# Designing a nanobody against a U-box domain-containing protein

Our target was a eukaryotic U-box domain-containing protein.

Target sequence: EVPDEYTCPITHELMTDPVLATDGHTYERTAIERWLQRRATSPKSGLALESTMLFPNHILRRIILEWKEMR

Starting nanobody, numbered sequentially along the chain: QVQLVESGGGSAQPGGSLRLSCAVSGSIYRINTLGWFRQAPGKQRELVARIITKNGKTNYADSVKGRFTISRDNGWNTVYLQSNSLKPEDSAVYYCNVLAKLSEDEDIDPYWGQGTQVTVSS

This is the structural model for those sequences.
Amino acid sequence: EVPDEYTCPITHELMTDPVLATDGHTYERTAIERWLQRRATSPKSGLALESTMLFPNHILRRIILEWKEMR
Amino acid sequence: QVQLVESGGGSAQPGGSLRLSCAVSGSIYRINTLGWFRQAPGKQRELVARIITKNGKTNYADSVKGRFTISRDNGWNTVYLQSNSLKPEDSAVYYCNVLAKLSEDEDIDPYWGQGTQVTVSS
Repeated sequence: EVPDEYTCPITHELMTDPVLATDGHTYERTAIERWLQRRATSPKSGLALESTMLFPNHILRRIILEWKEMR
Repeated sequence: QVQLVESGGGSAQPGGSLRLSCAVSGSIYRINTLGWFRQAPGKQRELVARIITKNGKTNYADSVKGRFTISRDNGWNTVYLQSNSLKPEDSAVYYCNVLAKLSEDEDIDPYWGQGTQVTVSS
């Protein structure tokens, strides 16, 4: 039972390296990097992204690790 | 390779209903999501509804919650959108969308249908 908030919107699998995109959503780094190599659009909305920059989501990464510890 | 064919669009009166269907065919290893987007003239395309195949959970745009219902057949070959209590602002071209892998070694990519027009009279 993986919470939706901890899964990647592209793969729908638990994230290990969550990164924030400019659409305000967090994705698995490897999945969004491959996505952006082919298209500069949001996987969640289909709309063009303002930038292809990605930012590590350190808070979510820690939350996911803590959730894994409690299981 | 992958084909998505929408049907069920057309004209409706305010308060009416339409049922959209999308037939998904082709050689696909795994479908990750199925859903519907729409685009009205002069607006950007927006998500309407989506099903996640792994757990069956759905996501809806706020503007359609309680009025639209997404569903699918048992084999994930057809996705449906039951569109009730239609409003003029629901008028748009509706597109079927899947995120899928065509083979085990390929990336997850988006695939789109040609679109079906929904027009709700004012």

Every structure and binding outcome here was a computed prediction, not a measurement.

## Step 1

We began in the binder's CDR3 with p.Pro110Trp, replacing a proline that rested against the target's Trp35 and Arg39. Predicted binding fell relative to the starting design, our template. No reliable pose emerged, perhaps because the indole was too bulky for that spot.

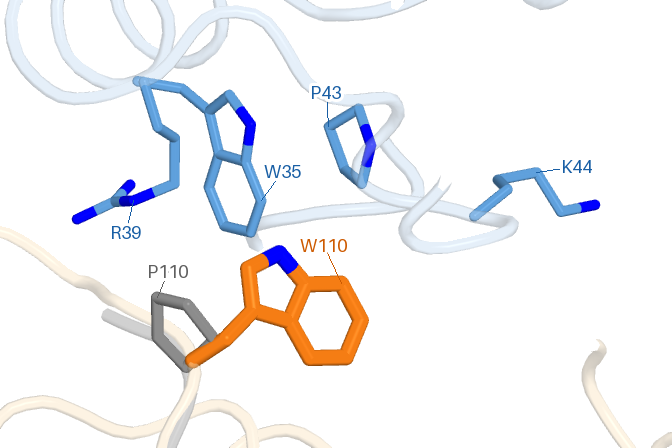
Here is p.Pro110Trp near Trp35 and Arg39, with the old side chain gray, the new one orange and target residues blue. In every panel, a dashed line is a polar contact in that particular model; the text goes by what most predictions agree on, which may be fewer bonds.

## Step 2

Next came p.Asp107Tyr, also in CDR3, where the aspartate formed salt bridges with the target's helical Arg34 and Arg38. The change was predicted to strengthen binding, and it became the template. Tyrosine gave up the charge pairing but lay against both arginines. Aromatic rings suit arginine's flat, charged end, which may have compensated.

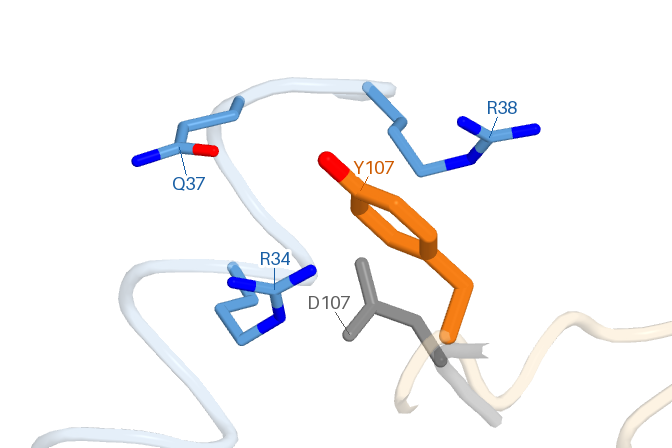
This shows p.Asp107Tyr beside Arg34 and Arg38.

## Step 3

We then combined p.Thr33Ser in CDR1, p.Ile52Thr in CDR2, p.Tyr107Leu and p.Asp109Glu. Thr33 and Ile52 had touched the target's His12, Tyr107 its Arg34 and Arg38, and Asp109 had paired with its Arg38 and Arg39. The modelled grip was far looser than the template's. No convincing complex formed, and no single change could be blamed.

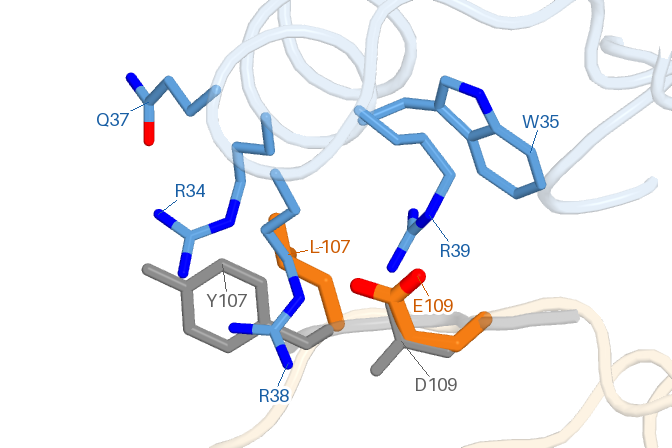
Here are p.Tyr107Leu and p.Asp109Glu near Arg34, Arg38 and Arg39.

## Step 4

With p.Pro110Leu, we returned to the proline beside the target's Trp35 and Arg39. Binding dropped, according to the model. Leucine kept Trp35 and traded Arg39 for Pro43, and binder Leu99 reached target Ile10. However, binder Asn32 and Ile108 lost hold of target Thr11, which may have outweighed those gains.

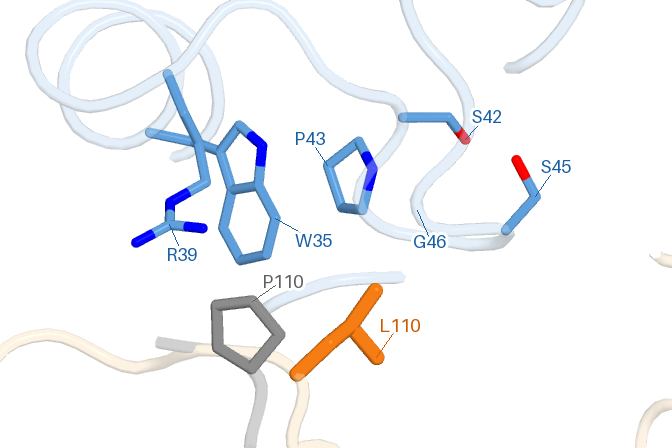
This shows p.Pro110Leu among Trp35, Arg39 and Pro43.

## Step 5

The change p.Leu99Gln replaced a CDR3 leucine that leaned on the target's Trp35. The prediction was weaker binding. The pose became uncertain; plausibly, this template relied on that greasy contact and could not satisfy a polar amide there.

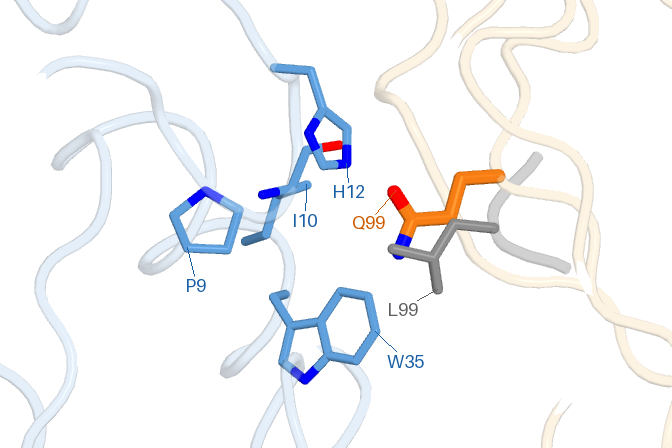
Here is p.Leu99Gln near Pro9, His12 and Trp35.

## Step 6

Now we combined p.Lys54Arg, p.Lys57Arg, p.Tyr107Phe and p.Asp109Glu. The CDR2 lysines had paired with the target's Glu13 and Asp4, respectively, while Tyr107 and Asp109 met its arginines. The computed grip was about as tight as before, so the template stayed.

Arg54 hydrogen-bonded to the backbone of target His12, binder Arg30 picked up Glu13, and Arg57 kept Asp4. Phe107 touched only Arg34, while Glu109 paired with Arg34, Arg38 and Arg39. Preserving each side chain's character probably let gains and losses balance.

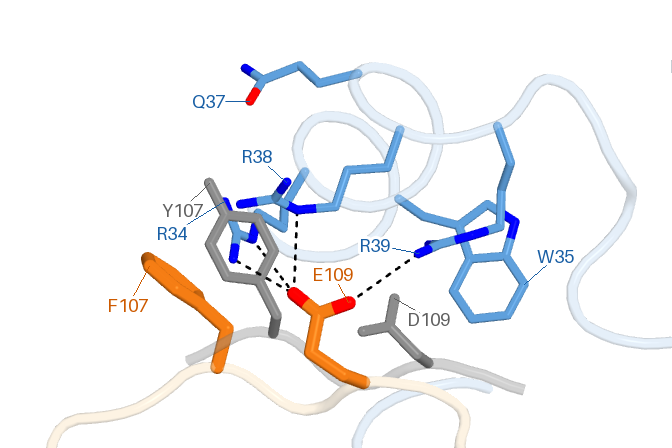
This shows p.Asp109Glu and p.Tyr107Phe beside Arg34, Arg38 and Arg39.

## Step 7

We tried p.Lys57Asn, where the lysine made a salt bridge to the target's Asp4. Predicted binding fell sharply. The model found no dependable pose, suggesting that this template needed the charge pair as an anchor.

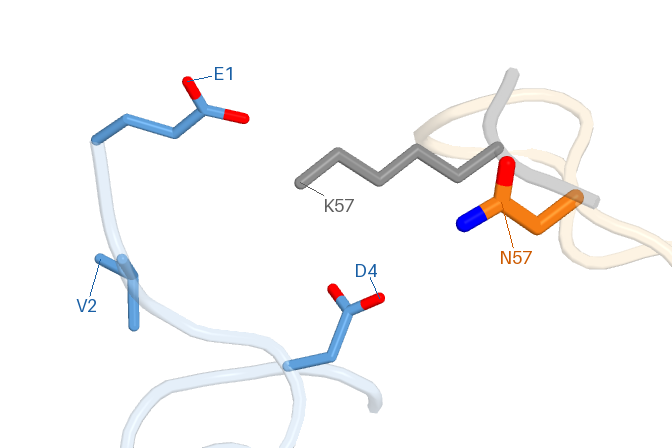
Here is p.Lys57Asn near Glu1, Val2 and Asp4.

## Step 8

This step joined p.Leu99Gln, p.Glu104Gly, p.Tyr107Asp and p.Pro110Leu, all in CDR3. Leu99 and Pro110 had touched the target's Trp35, Pro110 also Arg39, and Tyr107 its Arg34 and Arg38; Glu104 had no steady partner. Together they were predicted to strengthen binding, and all entered the template.

Gln99 hydrogen-bonded to target His12 and the backbones of Pro9 and Pro43. Leu110 covered Trp35 and Pro43, Asp107 regained its salt bridges, and Gly104 stayed clear. Binder Asn32 and Lys54 made new contacts with His12 as Thr33 and Ile52 withdrew, and Asn55 bonded to target Asp4.

Notice that Gln99 and Leu110 had each lowered predicted binding alone. Perhaps leucine supplied the greasy cover that freed glutamine for polar work, although this step could not assign credit.

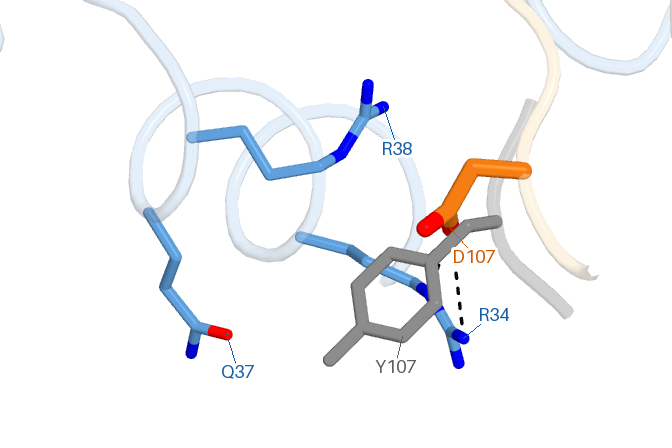
This shows p.Tyr107Asp beside Arg34 and Arg38.

## Step 9

Next were p.Thr33Val, p.Gln99Arg, p.Glu106Pro and p.Leu110Phe. Thr33 had grazed the target's His12, Gln99 had bonded to Pro9, His12 and Pro43, Glu106 had paired with Arg34, and Leu110 had covered Trp35 and Pro43. The modelled grip loosened greatly. No trustworthy pose remained; crowding at 99 and 110 was one possible cause.

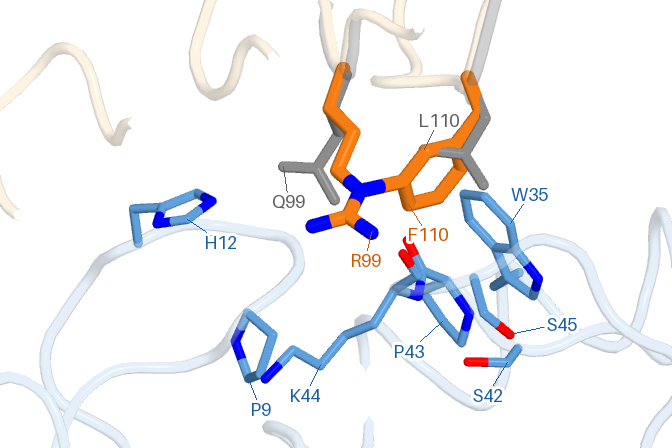
Here are p.Gln99Arg and p.Leu110Phe near His12, Trp35 and Pro43.

## Step 10

We revisited p.Lys57Asn, with the lysine still paired to the target's Asp4. Predicted binding rose, and the change joined the template. Asn57 lay against Asp4 and hydrogen-bonded to it, while binder Lys54 gained a salt bridge to target Glu13. Why the reversal from step 7? Possibly Asn55 and the remodelled CDR3 now steadied the binder enough for a short, neutral partner to serve.

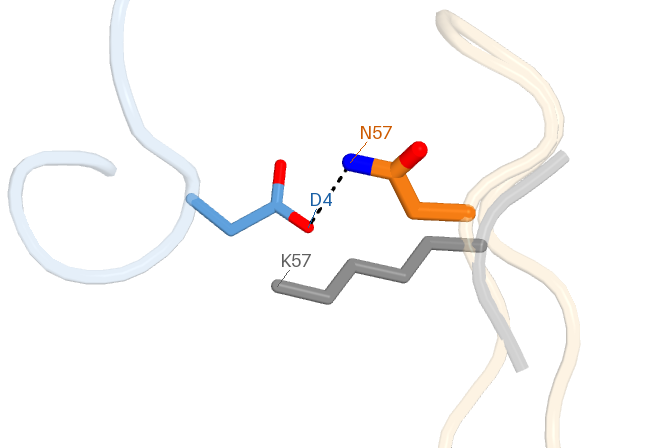
This shows p.Lys57Asn beside Asp4.

## Step 11

With p.Leu110Arg, we replaced the leucine lying on the target's Trp35 and Pro43. The model predicted much weaker binding. It could not settle on a pose, probably because a long, charged side chain suited this nonpolar patch poorly.

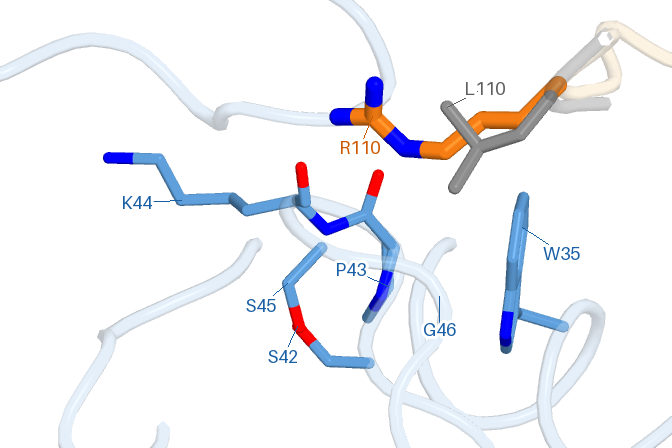
Here is p.Leu110Arg near Trp35, Pro43 and Lys44.

## Step 12

Then p.Leu110Trp put an aromatic ring in place of that same leucine on the target's Trp35 and Pro43. The expected grip was far looser. As in step 1, tryptophan gave no reliable complex, suggesting that size mattered as well as greasiness.

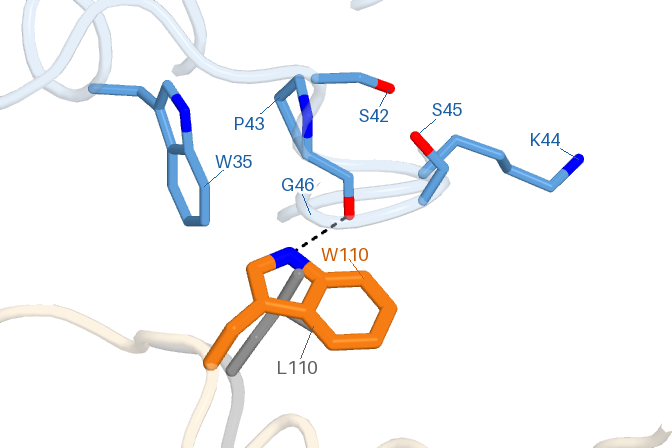
This shows p.Leu110Trp near Trp35 and Pro43.

## Step 13

We tried p.Leu110Pro, returning the contact with target Trp35 and Pro43 to the original residue. Computed binding dropped steeply. Proline touched Trp35 and Arg39 but not Pro43. Binder Gln99 shifted onto Trp35 and lost its bonds to Pro9 and His12. So leucine mattered in this template, apparently by keeping glutamine in position.

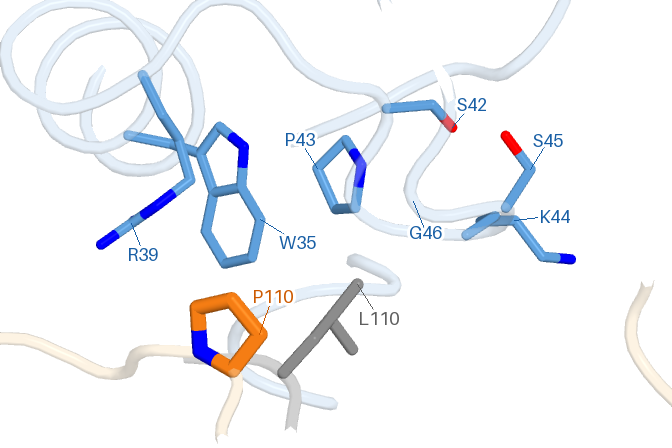
Here is p.Leu110Pro among Trp35, Arg39 and Pro43.

## Step 14

The change p.Asn57Asp swapped the amide bonded to the target's Asp4 for an acid. It was predicted to weaken binding greatly. Asp57 still touched Asp4, but the hydrogen bond was gone, and the neighbouring negative charges presumably repelled each other.

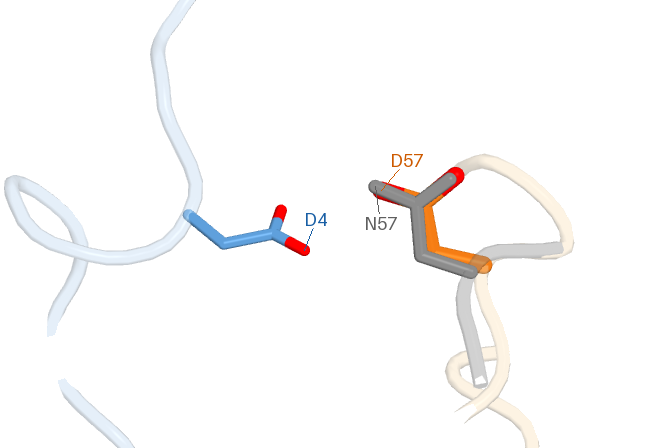
This shows p.Asn57Asp beside Asp4.

## Step 15

Next, p.Asp109Tyr replaced the aspartate that bridged the target's Arg38 and Arg39. The modelled grip became much looser. Tyrosine managed a hydrogen bond to Arg38, but the salt bridges vanished, as did the bond from binder Ile108's backbone to Arg38. Unlike at 107, a ring seemed a poor substitute for charge.

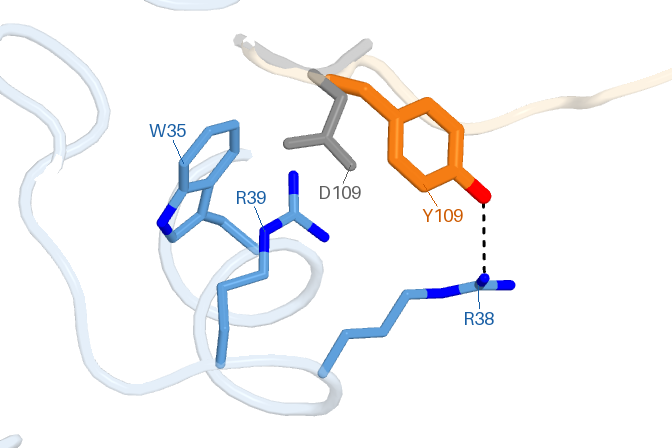
Here is p.Asp109Tyr near Trp35, Arg38 and Arg39.

## Step 16

We tried p.Asp109Trp at the same partner of target Arg38 and Arg39. Binding declined, according to the model. Tryptophan spread over Trp35 and both arginines, which may have softened the loss, but the salt bridges and Ile108's backbone bond again disappeared.

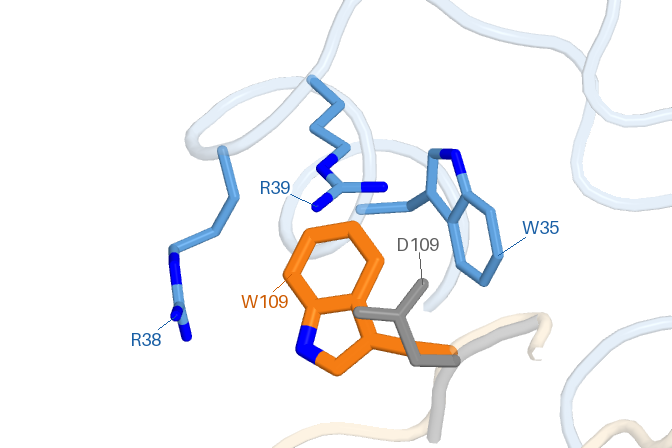
This shows p.Asp109Trp beside Trp35, Arg38 and Arg39.

## Step 17

Here we combined p.Glu106Trp, p.Asp107Glu, p.Asp109Glu and p.Leu110Pro. Glu106 had only brushed the target's Arg34, the aspartates had paired with Arg34, Arg38 and Arg39, and Leu110 had covered Trp35 and Pro43. The prediction was far weaker binding. No credible pose appeared. Given step 13, proline might have been enough, leaving the other changes unjudged.

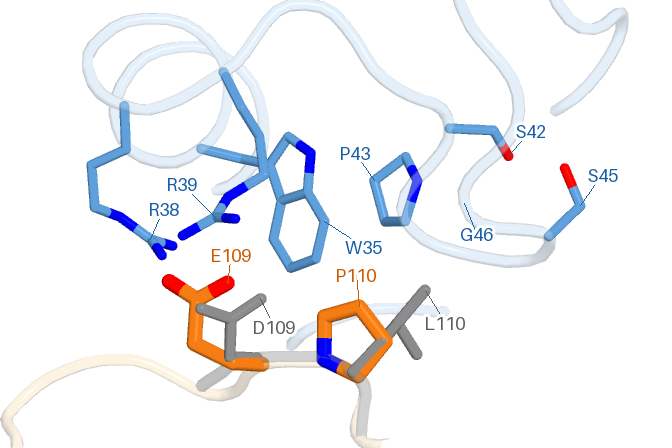
Here are p.Leu110Pro and p.Asp109Glu near Trp35, Arg38, Arg39 and Pro43.

## Step 18

With p.Ile52Ala, we trimmed a CDR2 side chain that only skimmed the target's Asp4 and His12. The computed grip loosened. Alanine made no lasting contact, and binder Asn57 no longer lay against Asp4, so isoleucine may have been propping up the loop.

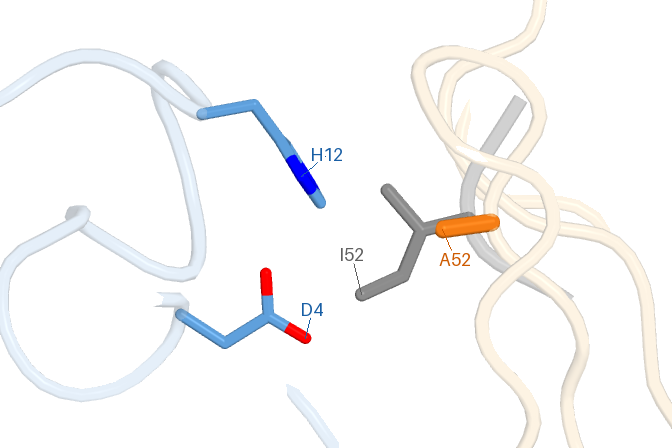
This shows p.Ile52Ala near Asp4 and His12.

## Step 19

We tried p.Arg50Phe in CDR2, where arginine hydrogen-bonded to the backbone of the target's Lys44 despite their like charges. Predicted binding fell heavily. The pose was no longer well defined. Phenylalanine could not donate that bond, which probably mattered more than relieving the repulsion.

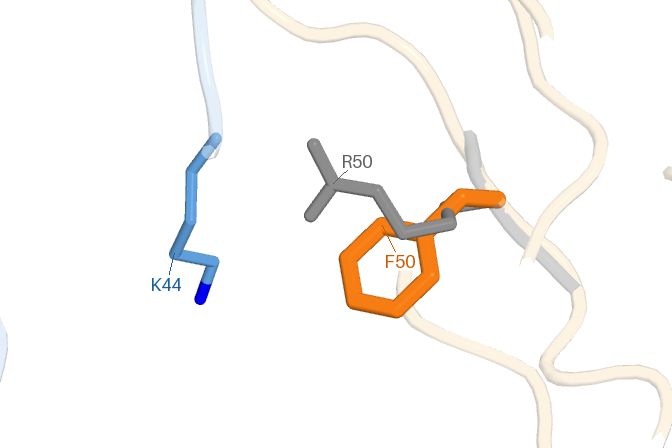
Here is p.Arg50Phe near Lys44.

## What the target wanted

The best design came from step 10 and carried p.Lys57Asn, p.Leu99Gln, p.Glu104Gly and p.Pro110Leu. It had a confidently modelled interface and far better predicted binding than the start.

Final sequence: QVQLVESGGGSAQPGGSLRLSCAVSGSIYRINTLGWFRQAPGKQRELVARIITKNGNTNYADSVKGRFTISRDNGWNTVYLQSNSLKPEDSAVYYCNVQAKLSGDEDIDLYWGQGTQVTVSS

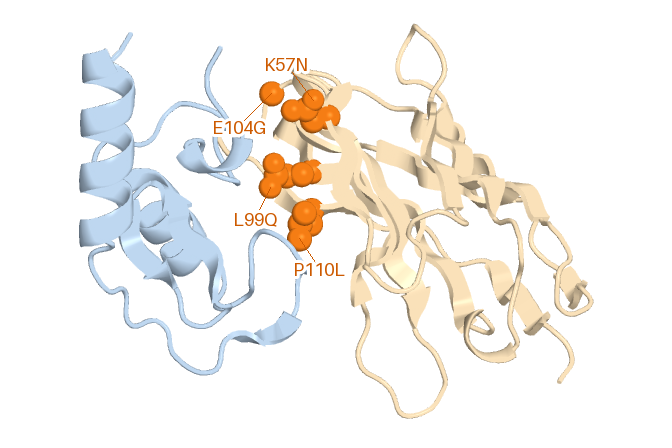
This is the whole final complex, with the target pale blue, the binder pale orange and side chains that differ from the start as orange spheres.

The predictions favored acidic CDR3 residues facing the target's Arg34, Arg38 and Arg39, especially at 109; position 107 also accepted tyrosine in an earlier template. They favored Leu110 on target Trp35 and Pro43 together with Gln99 bonding to Pro9, His12 and Pro43, though neither helped when introduced alone.

In CDR2, they favored hydrogen-bond donors at 55 and 57 for target Asp4, with asparagine preferred at 57 only after CDR3 had changed. Lys54 paired with Glu13, Ile52 seemed to lend support, and Arg50 held the Lys44 backbone. Untested but also in contact were binder Asn32 and Ile108 at target Ile10, and framework Phe37, Gln44, Arg45 and Trp112 around target Ser45 and Leu47.

The predictions argued against an acid at 57, aromatics at 50 or 109, alanine at 52, tryptophan or arginine at 110, and proline there once Gln99 was present. Above all, they favored judging each side chain together with its neighbours.